Sequence changes in an antibody Fv modelled against a molybdopterin synthase subunit

The target was a eukaryotic molybdopterin synthase sulfur carrier subunit.

Target sequence: MRIKVLFFAKSREVAGLSEQVFELADGGNTEDLLHQIISAHPGLENVMKSCVFAVNQEYVRPCDKEPLKEGDEVAIIPPLSGG

Starting Fv, numbered sequentially along each chain: VH: EVKLEESGGGLVQPGGSMKLSCAASGFTLKYNPIDWVRQSPEKGLEWVAEIQSEQNGGAIHYAESVKGRFTVSRDDSKSSVYLQMNSLRAEDTGIYYCSGQGQKYWGQGTLVTVSA VL: QVVLTQSPGIMSASPGEKVTITCSASSSVDAMYWFQQKPGTSPKLWIYSTSRLISGVPARFRGSGSGTSYSLTISRMEAEDAATYYCQQRSDNSKTFGGGTKLEIK

Here is the predicted structure of the unmutated complex.
Amino acid sequence: MRIKVLFFAKSREVAGLSEQVFELADGGNTEDLLHQIISAHPGLENVMKSCVFAVNQEYVRPCDKEPLKEGDEVAIIPPLSGG
Amino acid sequence: EVKLEESGGGLVQPGGSMKLSCAASGFTLKYNPIDWVRQSPEKGLEWVAEIQSEQNGGAIHYAESVKGRFTVSRDDSKSSVYLQMNSLRAEDTGIYYCSGQGQKYWGQGTLVTVSA
Amino acid sequence: QVVLTQSPGIMSASPGEKVTITCSASSSVDAMYWFQQKPGTSPKLWIYSTSRLISGVPARFRGSGSGTSYSLTISRMEAEDAATYYCQQRSDNSKTFGGGTKLEIK
Repeated sequence: MRIKVLFFAKSREVAGLSEQVFELADGGNTEDLLHQIISAHPGLENVMKSCVFAVNQEYVRPCDKEPLKEGDEVAIIPPLSGG
Repeated sequence: EVKLEESGGGLVQPGGSMKLSCAASGFTLKYNPIDWVRQSPEKGLEWVAEIQSEQNGGAIHYAESVKGRFTVSRDDSKSSVYLQMNSLRAEDTGIYYCSGQGQKYWGQGTLVTVSA
Repeated sequence: QVVLTQSPGIMSASPGEKVTITCSASSSVDAMYWFQQKPGTSPKLWIYSTSRLISGVPARFRGSGSGTSYSLTISRMEAEDAATYYCQQRSDNSKTFGGGTKLEIK
């Protein structure tokens, strides 16, 4: 299945892209997506430690292992102020 | 089902050349970086080279031990990655693997023997 | 270029024992990756980004560390855990492996 990732703020600066398509195996989840993101962009290792995902406008943590489906859009959301 | 399959290994003399192929199936190669890794009893696992996807700029990196002698390339239309090995040395002997999707998927390997 | 030193090179453990394998880096790295390999098979990615288990890896495995010092821990050794374990770093445009730790069952 194909997932569109949107990069914002620090993640966009480090990735050098505003968006990228990733392919996961069927049954893949947000933690699988995290692995693919940092594999493609090793410079995001530290940045992603403090980011959350917005999957179709719903905030989730990668460790929540939220199921993904074909065509989902996932935004990389930096931490809120004070954190 | 994700599969990677290496081919092209064999016996070659020192100073010789050889080209390895990595055929990908069950996933779209063009979205994926590919790594070459070799293994010998003396050194264990040794990373050789990486080729990134075109979306990620197509960056290519080599281990210091192979720079100038090895060239990695990709042909996404054929779902294949290649490793051209020139000026081979005995120390290049080993099982050569390709790996994809952040090295989550590995082929079975192809044996390269560099011997006089 | 970052050099990884694994310790010990070889070790044995009885079933139920806690196992710790260490990986030291010559300079600071952002994360450590771990691979498991059994004889006659290809390596398997086991732990990524220091502490995150690949799907299907038993929960008795744990990865930890930062900077130059990282470890893989098995809380209770099982016979199926006998394998060679390799650490790998990805912080410097290369993907250097450690020399491996062969873990045997007693």

All structures and binding effects described here were inferred by computation rather than observed.

1. The first design changed VH G102V in CDR-H3, and the predicted result was a large impairment of binding relative to the starting Fv, the initial reference. The glycine backbone had hydrogen-bonded to target H35, whereas the variant could not be placed reliably on the target. A branched side chain may have crowded the target helix or restricted a loop conformation open to glycine. The change was discarded.

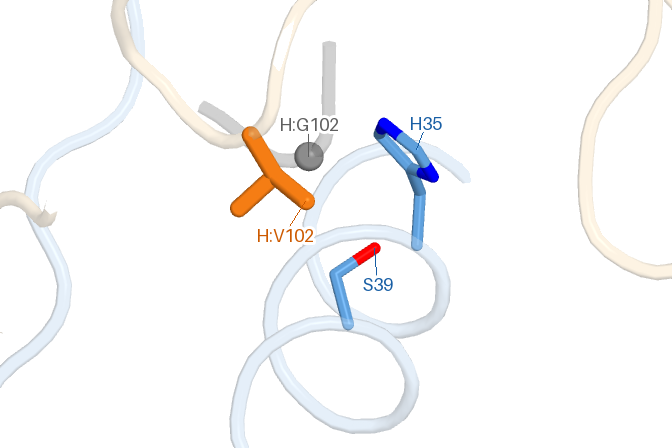
VH G102V beside target H35 and S39, with the old side chain gray, the new one orange and target residues blue. Dashes in these pictures mark polar contacts in a single prediction; the text follows the consensus of the predictions, so the two can differ.

2. The combined effect of VH Q101G and VL N93S on predicted binding was about neutral. In CDR-H3, glycine kept the backbone hydrogen bond to target Q36 but lost the glutamine's packing there and its bond to the backbone of target E23. Possibly in compensation, VH N32 gained a hydrogen bond to E23, and VH T28 and Y31 packed against it. VL position 93 in CDR-L3 made no lasting contact in either form. Neither change was kept.

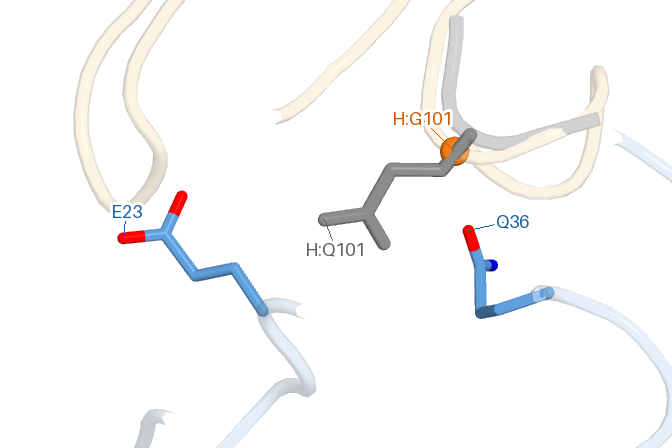
VH Q101G with target E23 and Q36.

3. With the reference as the baseline, VH F27L and VH Q101A raised predicted affinity. Position 27 in CDR-H1 only grazed target E23 as either residue. Alanine retained the backbone bond to target Q36, and VH T28, Y31 and N32 gained the same E23 contacts as in design 2. Shortening residue 101 apparently let CDR-H1 engage E23, and alanine may have steadied the loop better than glycine, although its contribution was not isolated. This design became the reference.

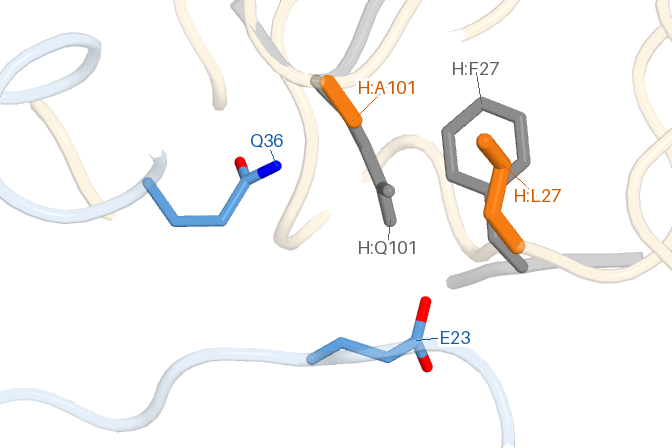
VH Q101A and F27L with target E23 and Q36.

4. Next to the reference, the VL R90Y variant was predicted to bind worse. The CDR-L3 arginine had lightly touched target H35, S39 and P42, while tyrosine reached only P42. A long, flexible polar side chain may have suited this helical surface better than a rigid ring, though such faint contacts explained little. Arginine was retained.

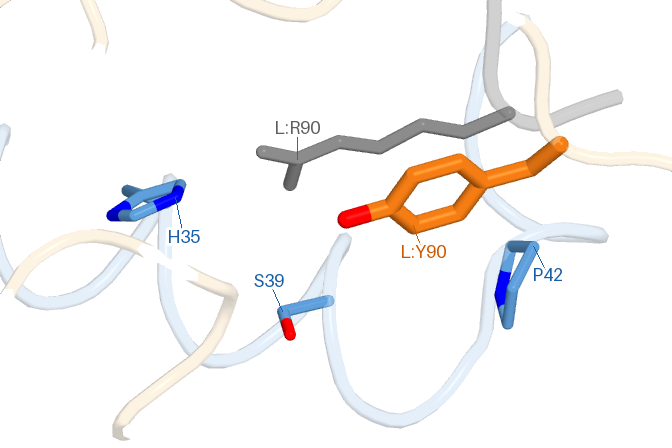
VL R90Y with target H35, S39 and P42.

5. Following VL S91D, the modelled complex was about equally stable. Neither serine nor aspartate at this CDR-L3 position held a contact with the target, so the added charge presumably had no partner to attract or repel. The reference stood.

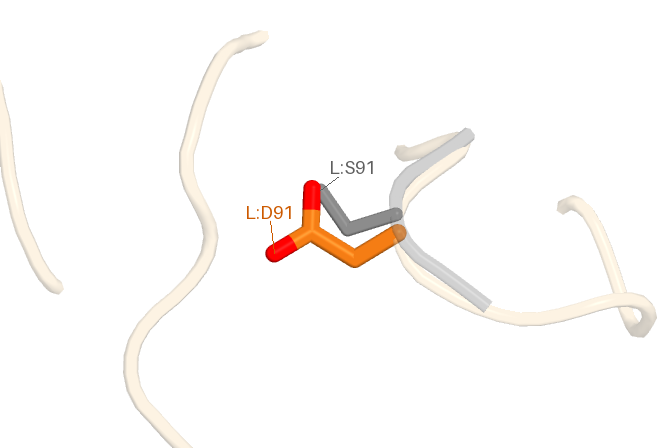
VL S91D, with no target residue near enough to be drawn.

6. The next design combined VH L27N and VL D30H, and its predicted affinity was greatly lowered. The CDR-L1 aspartate had packed against target E45 and hydrogen-bonded to N46, while the leucine had only brushed target E23. No dependable binding arrangement emerged for the variant. Histidine may have fitted the aspartate's site poorly, and a polar residue 27 may have weakened the support of CDR-H1. Both changes were dropped.

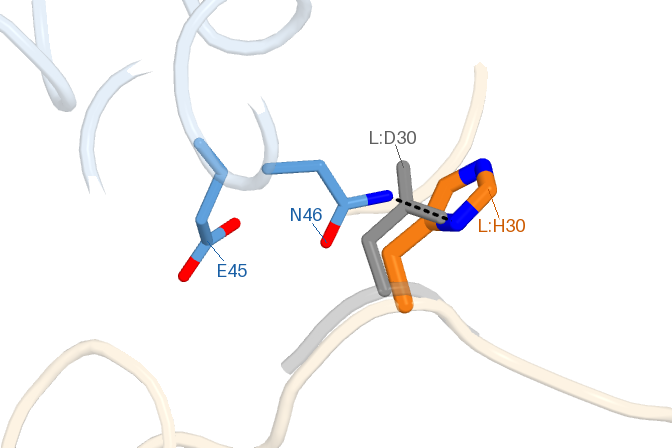
VL D30H with target E45 and N46.

7. The binder was changed by VL D30H, L53F and S55K, and a predicted impairment followed. Histidine made only glancing contact with target E45 and lost the bond to N46, a plausible cause of the decline. In CDR-L2, VL position 53 remained marginal to target E31, and the faint contacts of VL position 55 shifted from target N29, E31, D32 and K65 to G27 and D32. Because a bound arrangement survived here, D30H alone probably did not account for design 6. None of the changes was kept.

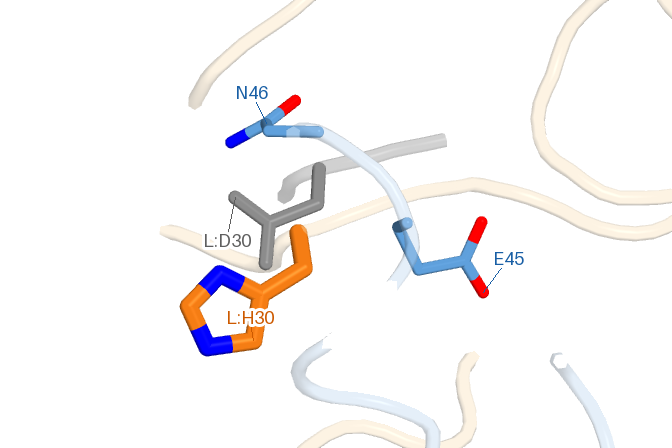
VL D30H with target E45 and N46.

8. The effect of VH T28N, N56S and G102Q on predicted binding was severely detrimental. Threonine had packed on target E23 and bonded to it through both backbone and side chain, the CDR-H2 asparagine had bonded to the backbone of target A40, and glycine to target H35. With all three heavy-chain loops altered, the variant had no credible placement. The loss of glycine echoed design 1, but no single change could be blamed, and all were discarded.

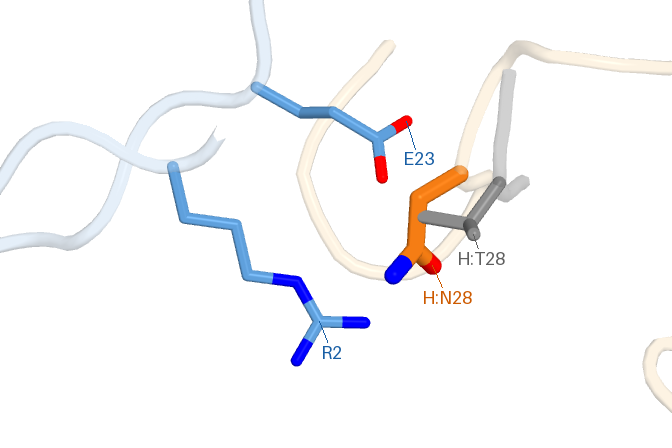
VH T28N with target R2 and E23, the variant being superimposed on the earlier design's pose.

9. Measured against the reference in the model, VH P33Q raised predicted affinity. The CDR-H1 proline had made no persistent contact, whereas glutamine hydrogen-bonded to the backbone of target S39. Its length and amide group seemed well suited to reaching an exposed carbonyl on the helix. VL D30 also gained packing on target N46, and VL Y48 on target I38, suggesting closer seating of the light chain. This design became the reference.

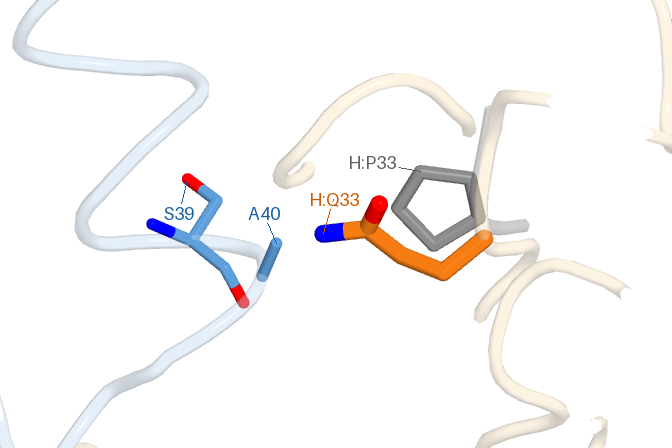
VH P33Q with target S39 and A40.

10. Next to the new reference, the VL S91D variant was expected to bind about equally well. The position again formed no stable contact. VL Y48 lost its packing on target L34 at no evident cost, which suggested that this contact was dispensable. The change was not adopted.

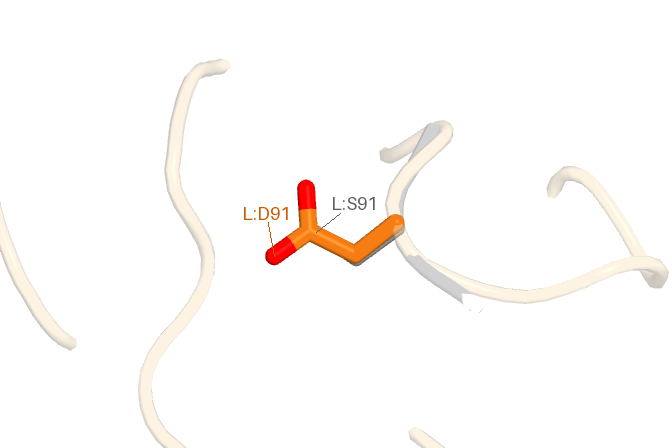
VL S91D, with no target residue within drawing range.

11. Following VH L27W, VH Y31F and VL R52S, the modelled complex was less stable. Tryptophan still only skimmed target E23. Phenylalanine kept the tyrosine's packing on target R2 and V21 but not on E23, and VH N32 lost its bond to E23. In CDR-L2, serine gave up the arginine's packing on target L34 and barely reached E31, while VL Y33 and Y48 stopped packing on target E45 and L34, respectively. A new bond from VH T28 to target R2 and packing of VH Q33 on target S39 apparently did not offset this loosening of both chains. The reference was unchanged.

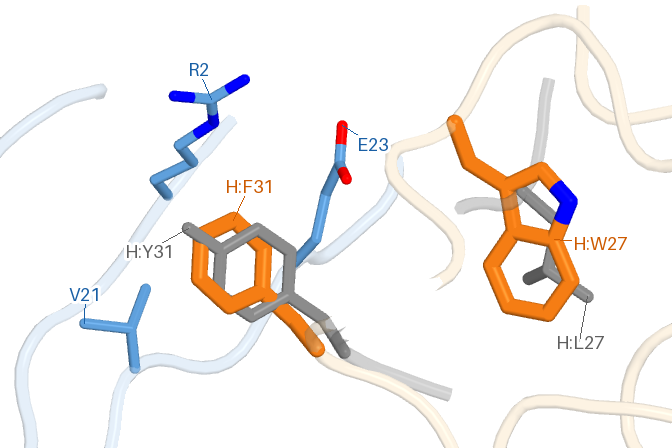
VH Y31F and L27W with target R2, V21 and E23.

12. With VH Y31D, VH Q33I and VL D30L together, predicted affinity was sharply lowered. No trustworthy complex was obtained, so any explanation rested on the former contacts. Aspartate replaced a ring that had covered target R2, V21 and E23, and may have been repelled by E23. Isoleucine and leucine lacked the polar groups that had bonded to target S39 and N46. All three changes were rejected.

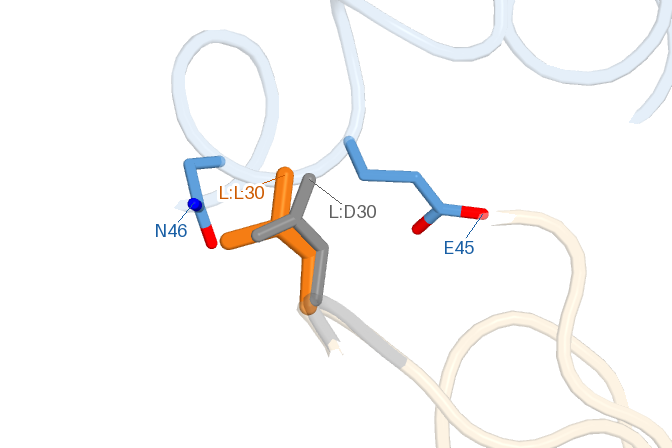
VL D30L with target E45 and N46, the variant being superimposed on the earlier design's pose.

13. The binder was changed by VH Q33P and A101I, and the predicted consequence was a large impairment. Restoring proline removed the bond to target S39, and VL Y48 lost its packing on target I38. Isoleucine packed against target Q36 but forfeited the backbone bond that glutamine, glycine and alanine had all made. Its branching near the main chain may have held the loop off the helix, compounding the reversal of design 9. Neither change was kept.

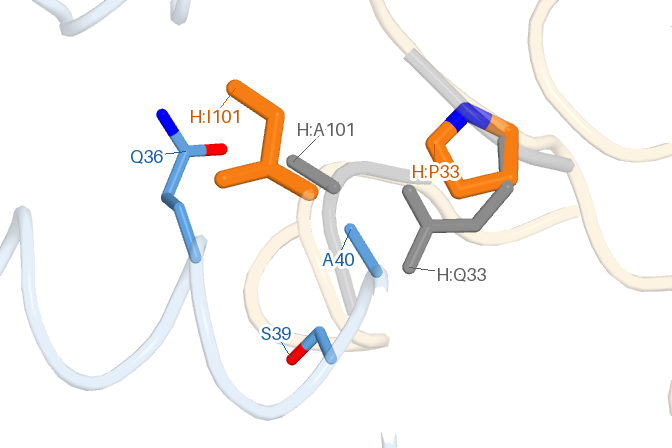
VH A101I and Q33P with target Q36, S39 and A40.

14. The effect of VH N56K, VH G102N and VL Y48F on predicted binding was strongly detrimental. Lysine kept the bond to the backbone of target A40 but lost that to H41. Asparagine exchanged the glycine's backbone bond to target H35 for a bond to Q36 and packing on S39. In the VL framework, phenylalanine packed on target E31, L34 and H35, but lost I38 and lacked the hydroxyl that had bonded to the E31 backbone. VH Q55 also lost its packing on target Q20, and VL D30 its hold on target N46, suggesting a wider displacement. The reference stood.

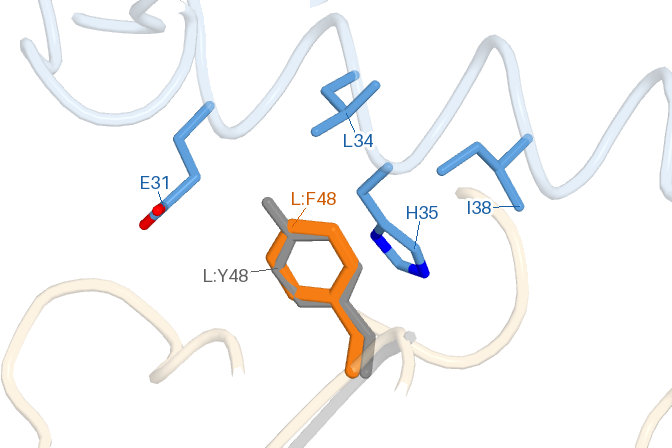
VL Y48F with target E31, L34, H35 and I38.

15. Against the reference, VH L27F, N32H and K104L raised predicted affinity. The restored phenylalanine remained peripheral to target E23. Histidine preserved the asparagine's hydrogen bond to E23 and added packing, as a polar ring can. In CDR-H3, leucine surrendered the lysine's salt bridge with target D32 and only grazed H35, while VL L45 and Y48 lost packing on target H35 and L34, respectively. The fuller contact with E23 was a plausible source of the gain, although the changes were not separated. All three were kept.

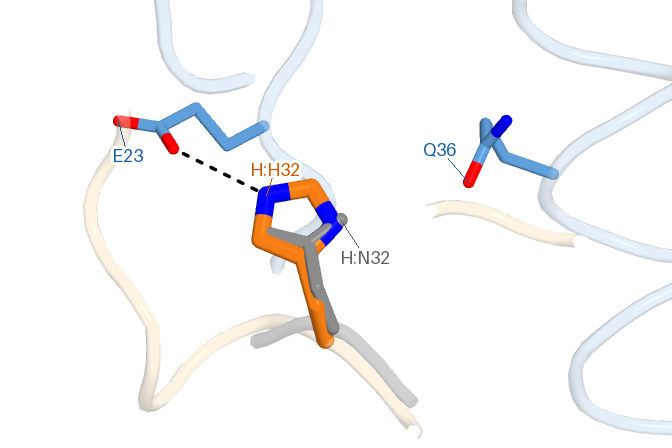
VH N32H with target E23 and Q36.

Design 15 was the best overall and was predicted to bind far better than the starting Fv, through a confidently modelled interface. It differed from the start by VH N32H, P33Q, Q101A and K104L.

Final sequence: VH: EVKLEESGGGLVQPGGSMKLSCAASGFTLKYHQIDWVRQSPEKGLEWVAEIQSEQNGGAIHYAESVKGRFTVSRDDSKSSVYLQMNSLRAEDTGIYYCSGAGQLYWGQGTLVTVSA VL: QVVLTQSPGIMSASPGEKVTITCSASSSVDAMYWFQQKPGTSPKLWIYSTSRLISGVPARFRGSGSGTSYSLTISRMEAEDAATYYCQQRSDNSKTFGGGTKLEIK

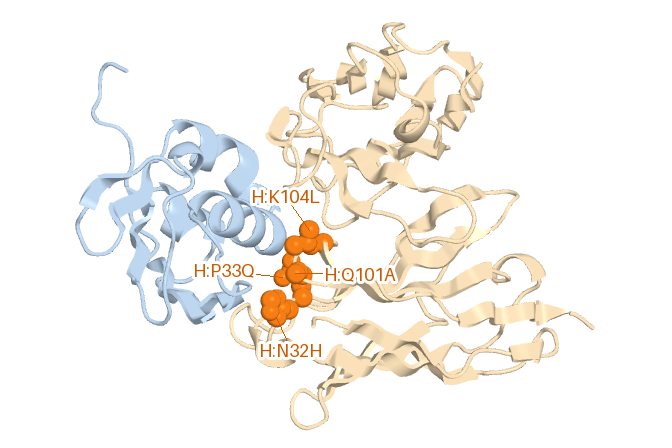
The final complex, with the target pale blue, the binder pale orange and side chains differing from the start as orange spheres.

Taken together, the predictions favored a binder that gripped both the target's strands and its helical face. On the strands, they favored hydrogen bonds to target E23 from VH T28 and H32, the VH Y31 ring across R2, V21 and E23, and the VH Q55 amide at Q20 and V21. Along the helix, they favored a long polar VH Q33 reaching target S39, VH N56 bonding to the A40 backbone, a small VH A101 whose backbone met Q36, and glycine at VH 102.

In the light chain, the favored arrangement placed VL Y48 and R52 against target E31 and the neighboring L34, H35 and I38, and VL R90 at target S39. VL D30, A31, Y33 and S49 surrounded target E45, with the aspartate also bonding to N46. The predictions disfavored larger residues at VH 102, isoleucine at VH 101 and tyrosine at VL 90, as well as combinations that removed VL D30 or the tyrosine at VH 31 or VL 48.